A binder for the DUF732 domain-containing protein of Mycolicibacter engbaekii faced a mixed chemical problem. The site combined helices, where nonpolar side chains lay among charged ones, with proline-rich loops offering exposed backbone. Covering it meant burying greasy surface without stranding the polar groups nearby.

Target sequence: MDPGYCGARQDPLDCVPYVGPTPPPPNRAEAAYLNNVRGHYPGDDATLLKIGRGTCIMLRGGTSTDYVVHDVAAHMKITAAAADQVVDAAIANICPELTVGADGVARPGR

Starting minibinder: SLEENKILLGWLKFVYKELMRLEKKRVKKELKKAGLGGASEEEIEEIARATFVEKYPDFIKLYKEQLAIVEALKAAA

Predicted structure:
């Protein structure tokens, strides 16, 4: 039996092995993102980093930019304008390979 | 704080639900193209869960780390 494998009936969030309490440090791109958002939006560096990482994961998965902006705004209790700036900073620094198309969906530019 | 971290965990749960919604949609389209458009929602979800684990290990790590933070803060309160 493979460690961490989820059964077909189990939610992946419930069965994948716990990695540990210490998150990995930000890389250079993530540090640049943090420099753009720190002090302008609520949350410490660890929170802002998770928002940036989660934003790029969601965008890479095909979620529209408009959905991500509203989702961040609603959950982090900030304005849509502020959330748009956080999402823009995440795109510019963490996932710069993405280009926002006419349909609002971010895709690799190649 | 505990409350701030619970909000972030809640956001990550919504991220998961959206990623799974898109993955189930992709799986359904692929099954239709293969002539298996009669697959049940349960069958589609089983396939999507397996491919989710393969596609999004970084998200699962992010979520699990945040869950651990929230659980540690609850235990300390």
């Amino acid at each position: 039996m493979d460690p961490g494998y989820c059964g077909a009936r189990q939610d992946p969030l419930d069965c994948v092995p716990y990695v540990g309490p210490t998150p990995p440090p930000p890389n250079r791109a993530e540090a640049a993102y943090l420099n753009n958002v720190r002090g302008h939006y609520p949350g410490d560096d660890a929170t802002l980093l998770k928002i940036g990482r989660g934003t790029c994961i969601m965008l890479r998965g095909g979620t529209s930019t408009d959905y991500v902006v509203h989702d961040v705004a609603a959950h982090m209790k900030i304005t849509a304008a502020a959330a748009d700036q956080v999402v823009d900073a995440a795109i510019a620094n963490i996932c710069p390979e993405l280009t926002v198309g006419a349909d609002g969906v971010a895709r690799p530019g190649r | 704080s505990l409350e701030e971290n619970k909000i972030l965990l809640g956001w990550l749960k919504f991220v998961y639900k959206e990623l799974m919604r898109l993955e189930k949609k992709r799986v359904k389209k692929e099954l239709k193209k293969a002539g298996l458009g009669g697959a049940s929602e349960e069958e589609i979800e089983e396939i999507a869960r397996a491919t989710f684990v393969e596609k999004y290990p970084d998200f699962i790590k992010l979520y699990k780390e945040q869950l651990a933070i929230v659980e540690a803060l609850k235990a300390a309160a």

All structures and outcomes here were computed predictions, and none was measured.

The binder's first helix lay against the target's helices, with its Trp11 among target Ile51, Gly54, Met58, Val72, His75 and Met76 and hydrogen-bonded to target Asp71. Its second helix touched the loop around target Pro12, while its third reached target Leu13, Pro23 and Lys50. This design was the first lead, and each mutant was built from the current lead and compared with it.

Y63R, in the third helix, ranked far worse. Binder Tyr63 had rested against target Leu13, and with arginine there the binder could no longer be placed reliably. A flexible, charged side chain was probably a poor substitute for a ring beside leucine.

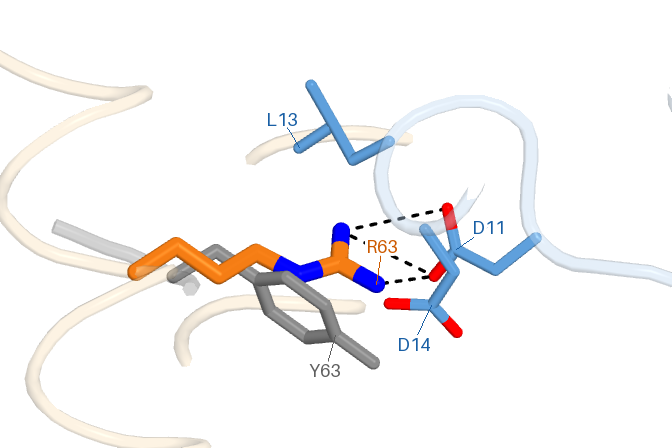
Y63R is shown near target Asp11, Leu13 and Asp14, with the old side chain gray, the new one orange and target residues blue. Only one of the repeated predictions is pictured each time, with dashes for its possible hydrogen bonds; the text goes by what most predictions agree on, which may be fewer bonds.

With E18H, in the first helix, the modelled interface improved. Glutamate had only leaned on target Thr63 and Tyr67, whereas histidine kept that packing and hydrogen-bonded to both. Binder Leu19 also gained contact with target Met58. The imidazole ring, able to donate and accept hydrogen bonds, apparently suited these hydroxyl-bearing neighbours. This mutant became the current lead.

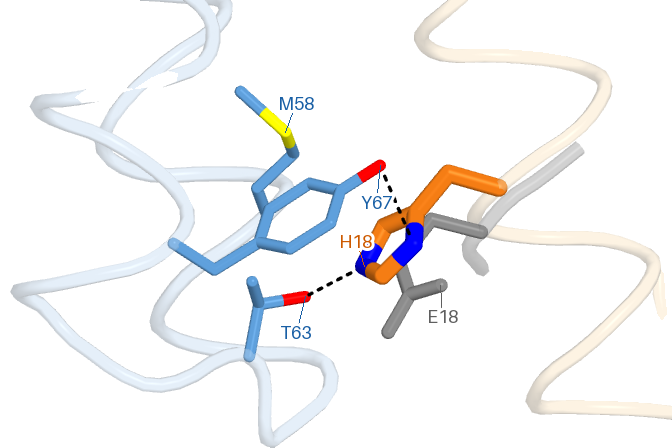
E18H is shown with target Met58, Thr63 and Tyr67.

The third-helix pair D58G and I69Y scored far below the current lead. Position 58 grazed target Ile57 before and after, while position 69 lost a faint contact with target Lys50. Binder Gln66 gained a hydrogen bond to that lysine, but binder Glu65 lost its salt bridge to it, and binder Ile7 left target Met76. Glycine may have loosened the helix, although neither replacement was tested alone.

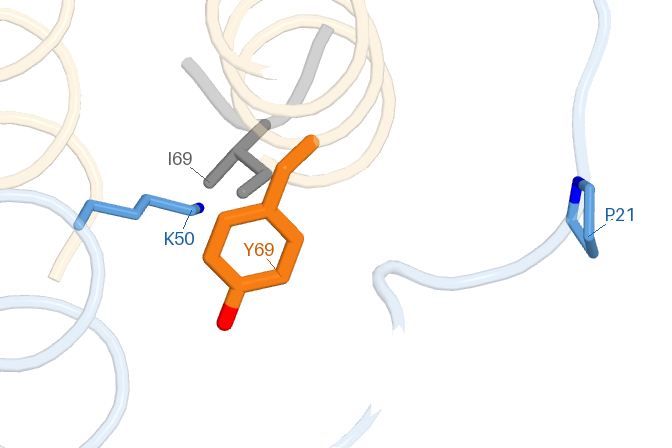
I69Y is shown with target Pro21 and Lys50.

Y63F was predicted to bind more weakly. Phenylalanine still met target Leu13, yet binder Ile7, Leu8 and Trp11 all lost contact with target Met76. The tyrosine hydroxyl may have helped seat the binder, but the local contacts did not show how.

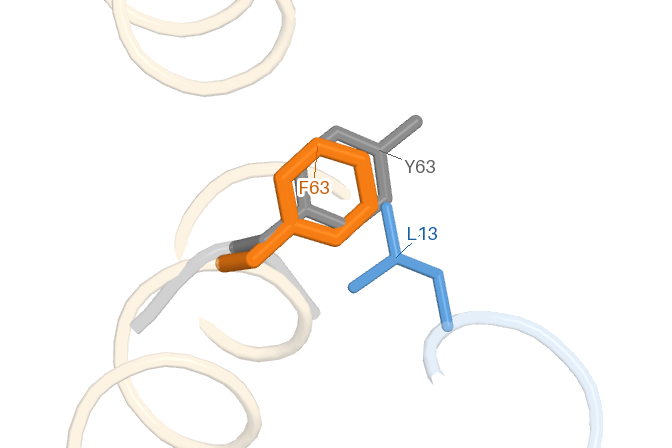
Y63F is shown beside target Leu13.

Together, V15L and R21S in the first helix ranked worse. Valine had touched target Met58, and leucine reached target Gly54 as well, but binder Trp11 lost its contact with that methionine. Serine gave up arginine's slight touch on target Tyr67. The larger leucine may have crowded the tryptophan, a reminder that an added contact can come at a neighbour's expense.

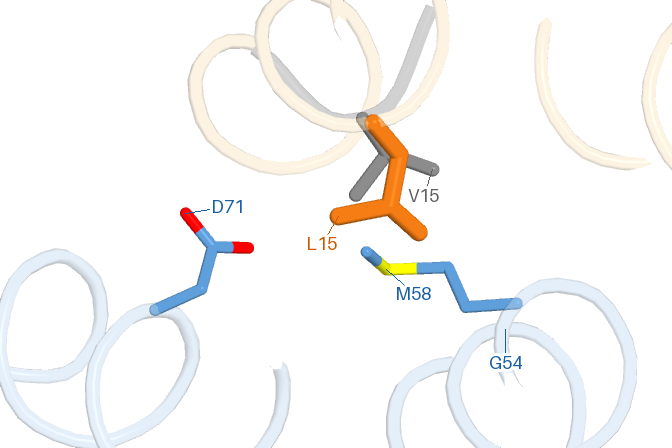
V15L is shown with target Gly54, Met58 and Asp71.

The combination of W11Q, E46D and I60M was predicted to destabilize the complex severely, and no dependable binding mode emerged. Binder Glu46 and Ile60 had only skimmed the target, whereas Trp11 had filled a largely nonpolar pocket and bonded to target Asp71. Losing the indole was the likeliest cause, since glutamine can form hydrogen bonds but offers little hydrophobic surface.

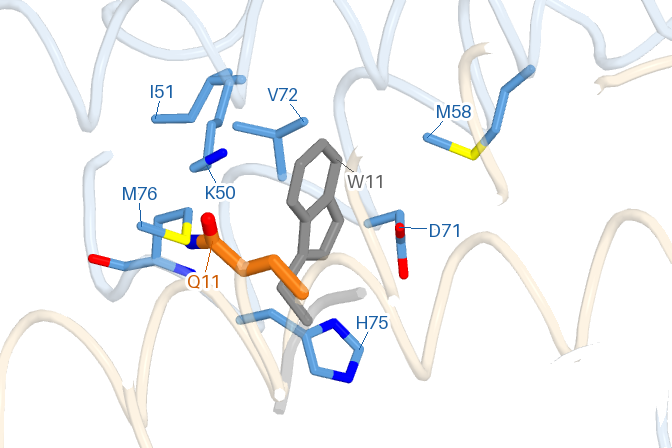
W11Q, laid onto the earlier design's pose, is shown with target Ile51, Met58, Asp71, Val72, His75 and Met76.

A50W, in the second helix, ranked about the same and was not kept. Neither alanine nor tryptophan made lasting contact with the target, so the added bulk seemingly had nothing to engage.

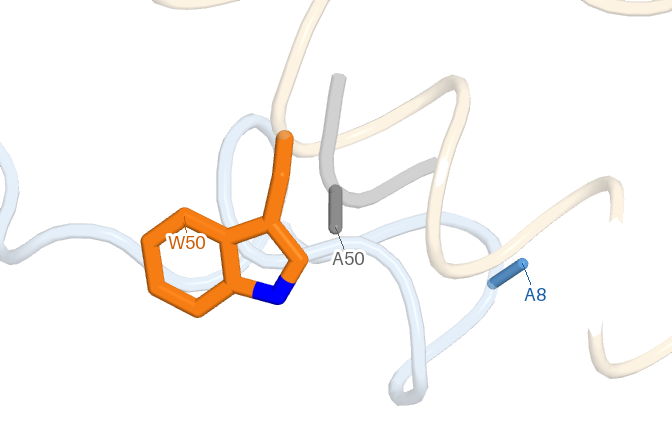
A50W is shown with target Ala8.

V53I, in the same helix, also scored level with the current lead, which stayed in place. Valine had sat against target Pro12, while isoleucine merely brushed target Val16, and binder Lys64 stopped packing there. This position appeared to tolerate either branched side chain.

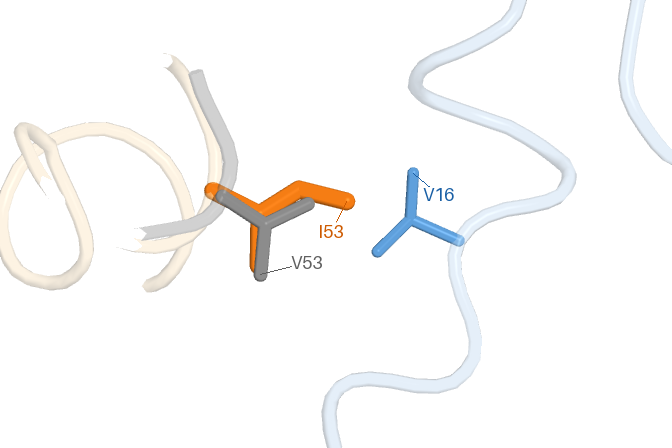
V53I is shown near target Val16, with the old binder laid onto the new pose.

The modelled interface deteriorated sharply with Y16A, L22G and Y63V, leaving the binder's placement uncertain. Binder Tyr16 had hydrogen-bonded to target Asp11, and both tyrosines had covered target Leu13. Binder Leu22 had only grazed target Gly61 and Thr63. Removing both rings plausibly undid the hold on the target's loop, though glycine could also have weakened the first helix.

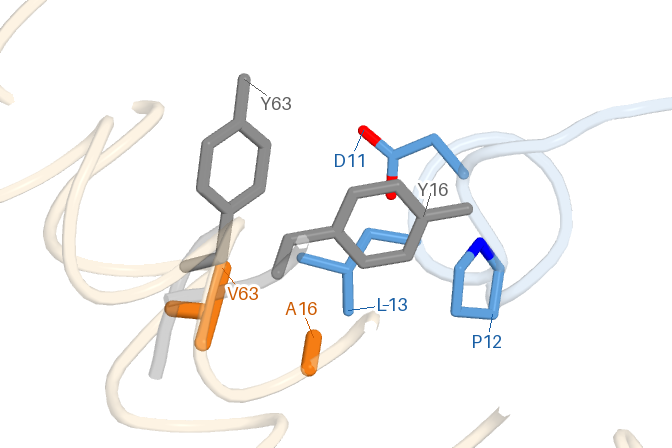
Y16A and Y63V are shown with target Asp11, Pro12 and Leu13.

A mutant carrying L19K and D58N ranked far worse and yielded no convincing complex. Binder Leu19 had lain against target Met58, while Asp58 had hardly reached target Ile57. A charge beside the nonpolar methionine seemed the more disruptive change, but the two effects could not be separated.

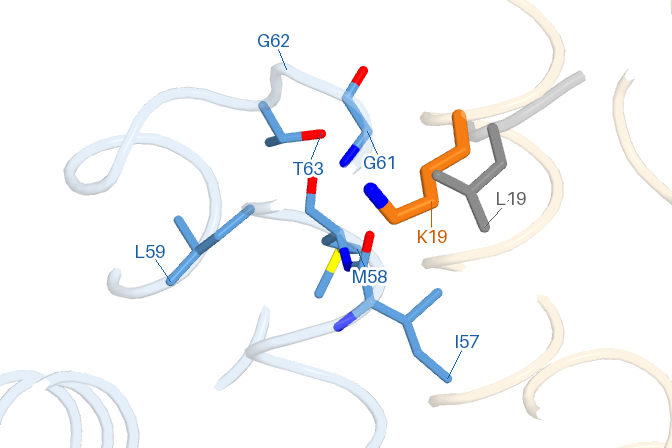
L19K, laid onto the earlier design's pose, is shown with target Ile57, Met58, Gly61 and Thr63.

W11R with E46M was predicted to bind far more weakly, again without a trustworthy arrangement. Binder Glu46 had made only glancing contact with target Ala8, so suspicion fell on position 11. Arginine could in principle pair with target Asp71, but it would also bring charge among target Ile51, Val72 and Met76, where the indole had fitted.

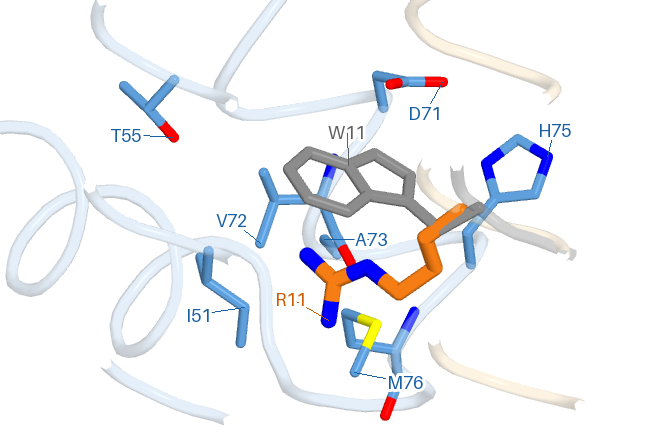
W11R, laid onto the earlier design's pose, is shown with target Ile51, Asp71, Val72, His75 and Met76.

K61E, L62N and E65Y, all in the third helix, scored far below the current lead and left the docking unresolved. Binder Lys61 had scarcely met target Pro24. Binder Leu62, however, had packed along target Lys50 and Arg53, and binder Glu65 had touched target Pro23 and formed a salt bridge with the same lysine. Such basic residues have greasy stems and charged tips, and this mutant probably served both parts poorly.

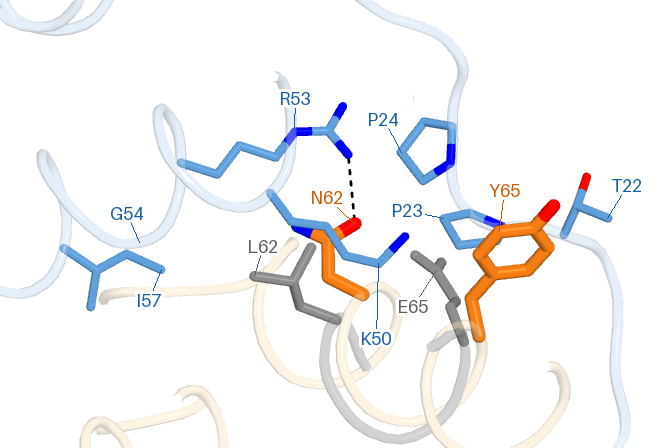
E65Y and L62N are shown with target Pro23, Pro24, Lys50 and Arg53.

W11V, L22Y and K64L together were predicted to destabilize the complex greatly, and no reliable fit was found. Binder Leu22 had been peripheral, while Lys64 had bonded to the backbone of target Leu13 and Val16, which a leucine side chain cannot do. Valine was presumably too small for the tryptophan's pocket and could not bond to target Asp71. Either loss might have been decisive.

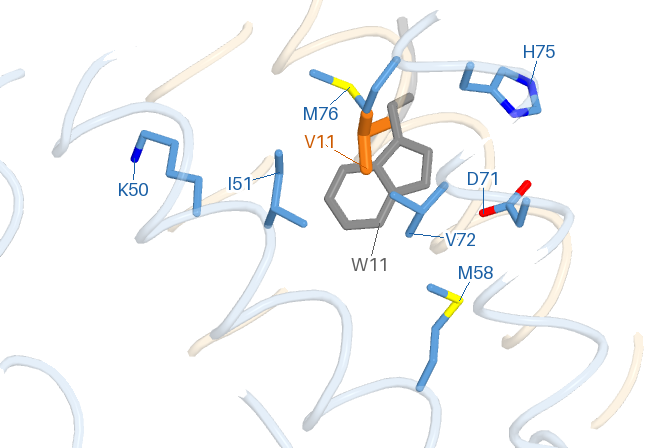
W11V, laid onto the earlier design's pose, is shown with target Ile51, Met58, Asp71, His75 and Met76.

A50V with L67K ranked better. Position 50 still had no steady partner, but in the third helix lysine replaced an unengaged leucine and formed a salt bridge with target Asp14. Binder Leu62 also gained contact with target Pro23, and binder Gln66 a hydrogen bond to target Lys50. The new charge pair was a plausible explanation, though it was not isolated. Both replacements were carried forward.

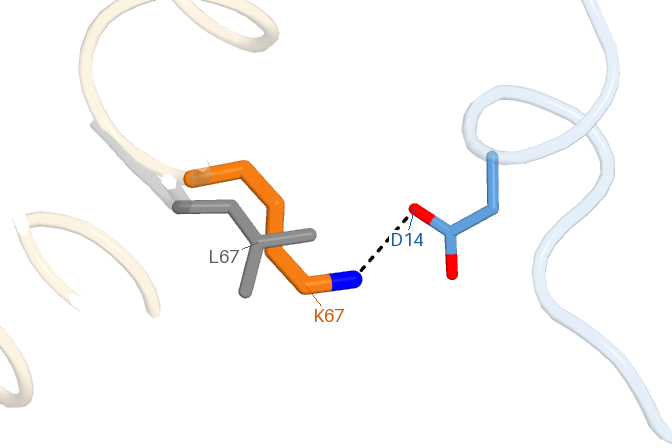
L67K is shown with target Asp14.

The mutant combining I7A, K61E and K64H was predicted to bind more tightly. In the first helix, alanine kept isoleucine's contact with target Met76 but not Lys77. Glutamate at position 61 touched target Pro21 in addition to Pro23. At position 64, lysine's bonds to the backbone of target Leu13 and Val16 gave way to a histidine that bonded to the backbone of target Pro12 and nestled against Leu13, Cys15 and Tyr18.

Elsewhere, binder Glu4 and Tyr16 gained hydrogen bonds to the target's Gly43 backbone and Asp11 respectively, although some packing on target Met58 and Met76 was lost. A compact polar ring may have suited the loop, but the credit belonged to the set, which entered the current lead. K61E had also appeared in a much poorer mutant, showing how little a group's result says about each member.

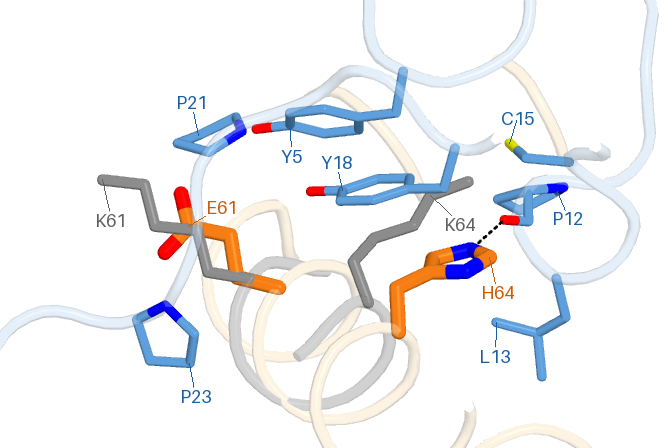
K64H and K61E are shown with target Pro12, Leu13, Cys15, Tyr18, Pro21 and Pro23.

With E61D and K67W, the modelled interface deteriorated. Aspartate retained the contacts with target Pro21 and Pro23 and added a hydrogen bond to target Tyr18. Tryptophan settled on target Val16, whereas the lysine had by then only skimmed target Leu13 and Cys15. Binder Asp58 lost touch with target Ile57, but the contacts did not clearly explain the decline.

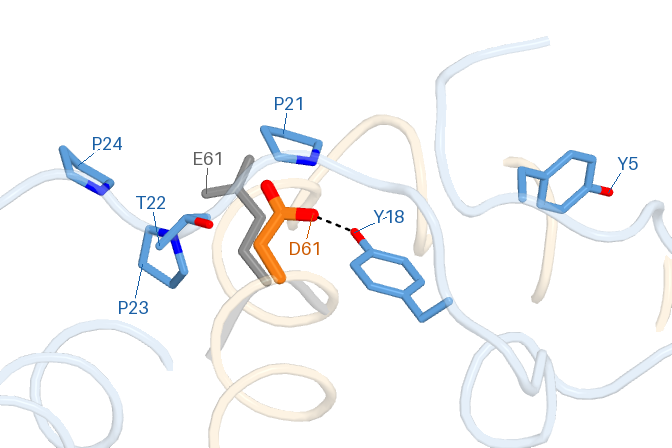
E61D is shown with target Tyr18, Pro21 and Pro23.

L8Q with H64W scored below the current lead. Binder Leu8 had packed against target Thr47, Lys50 and Met76; glutamine dropped the methionine and bonded to target His75 and the Thr47 backbone. Tryptophan bonded to the backbone of target Leu13 and Cys15 but abandoned histidine's contacts with Pro12 and Tyr18. Binder Glu4 also lost its bond to target Gly43. The new hydrogen bonds apparently did not repay the interactions they displaced.

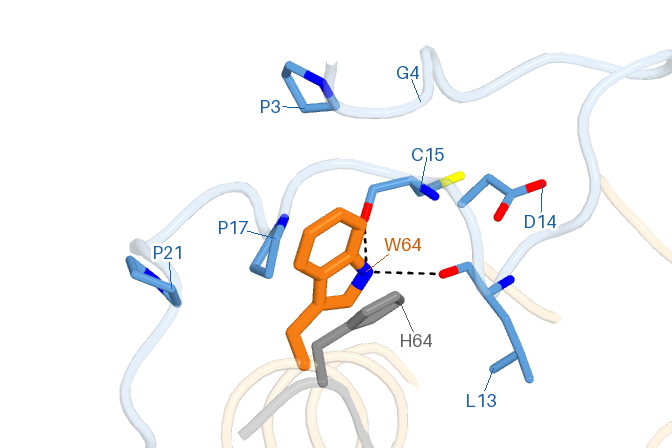
H64W is shown with target Leu13, Asp14, Cys15 and Pro17.

The best design therefore carried I7A, E18H, A50V, K61E, K64H and L67K. It ranked far better than the start, and its interface was predicted with confidence.

Final sequence: SLEENKALLGWLKFVYKHLMRLEKKRVKKELKKAGLGGASEEEIEEIARVTFVEKYPDFIELYHEQKAIVEALKAAA

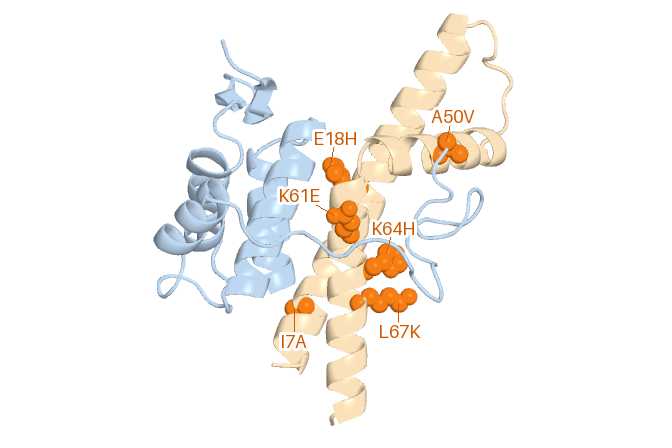
The whole final complex is shown with the target pale blue, the binder pale orange and side chains that differ from the start as orange spheres.

Against the target's helices, the predictions favored a binder with tryptophan at position 11, filling the pocket and bonding to target Asp71, and histidine at 18, bonding to target Thr63 and Tyr67. Against the loop around target Leu13, they favored tyrosines at binder positions 16 and 63 and histidine at 64. Nonpolar binder Leu8, Val15, Leu19 and Leu62 accompanied these, with Glu61 beside the target's prolines, Lys67 near its loop, and Glu65 and Gln66 engaging target Lys50. Of these preferences, only those at 18 and 63 rested on single replacements.

The predictions disfavored mutants that removed the binder's interfacial aromatic rings, put charged or polar groups in place of its packing leucines, or introduced glycine into its helices. Extra bulk at binder positions 50 and 53 alone brought no computed benefit.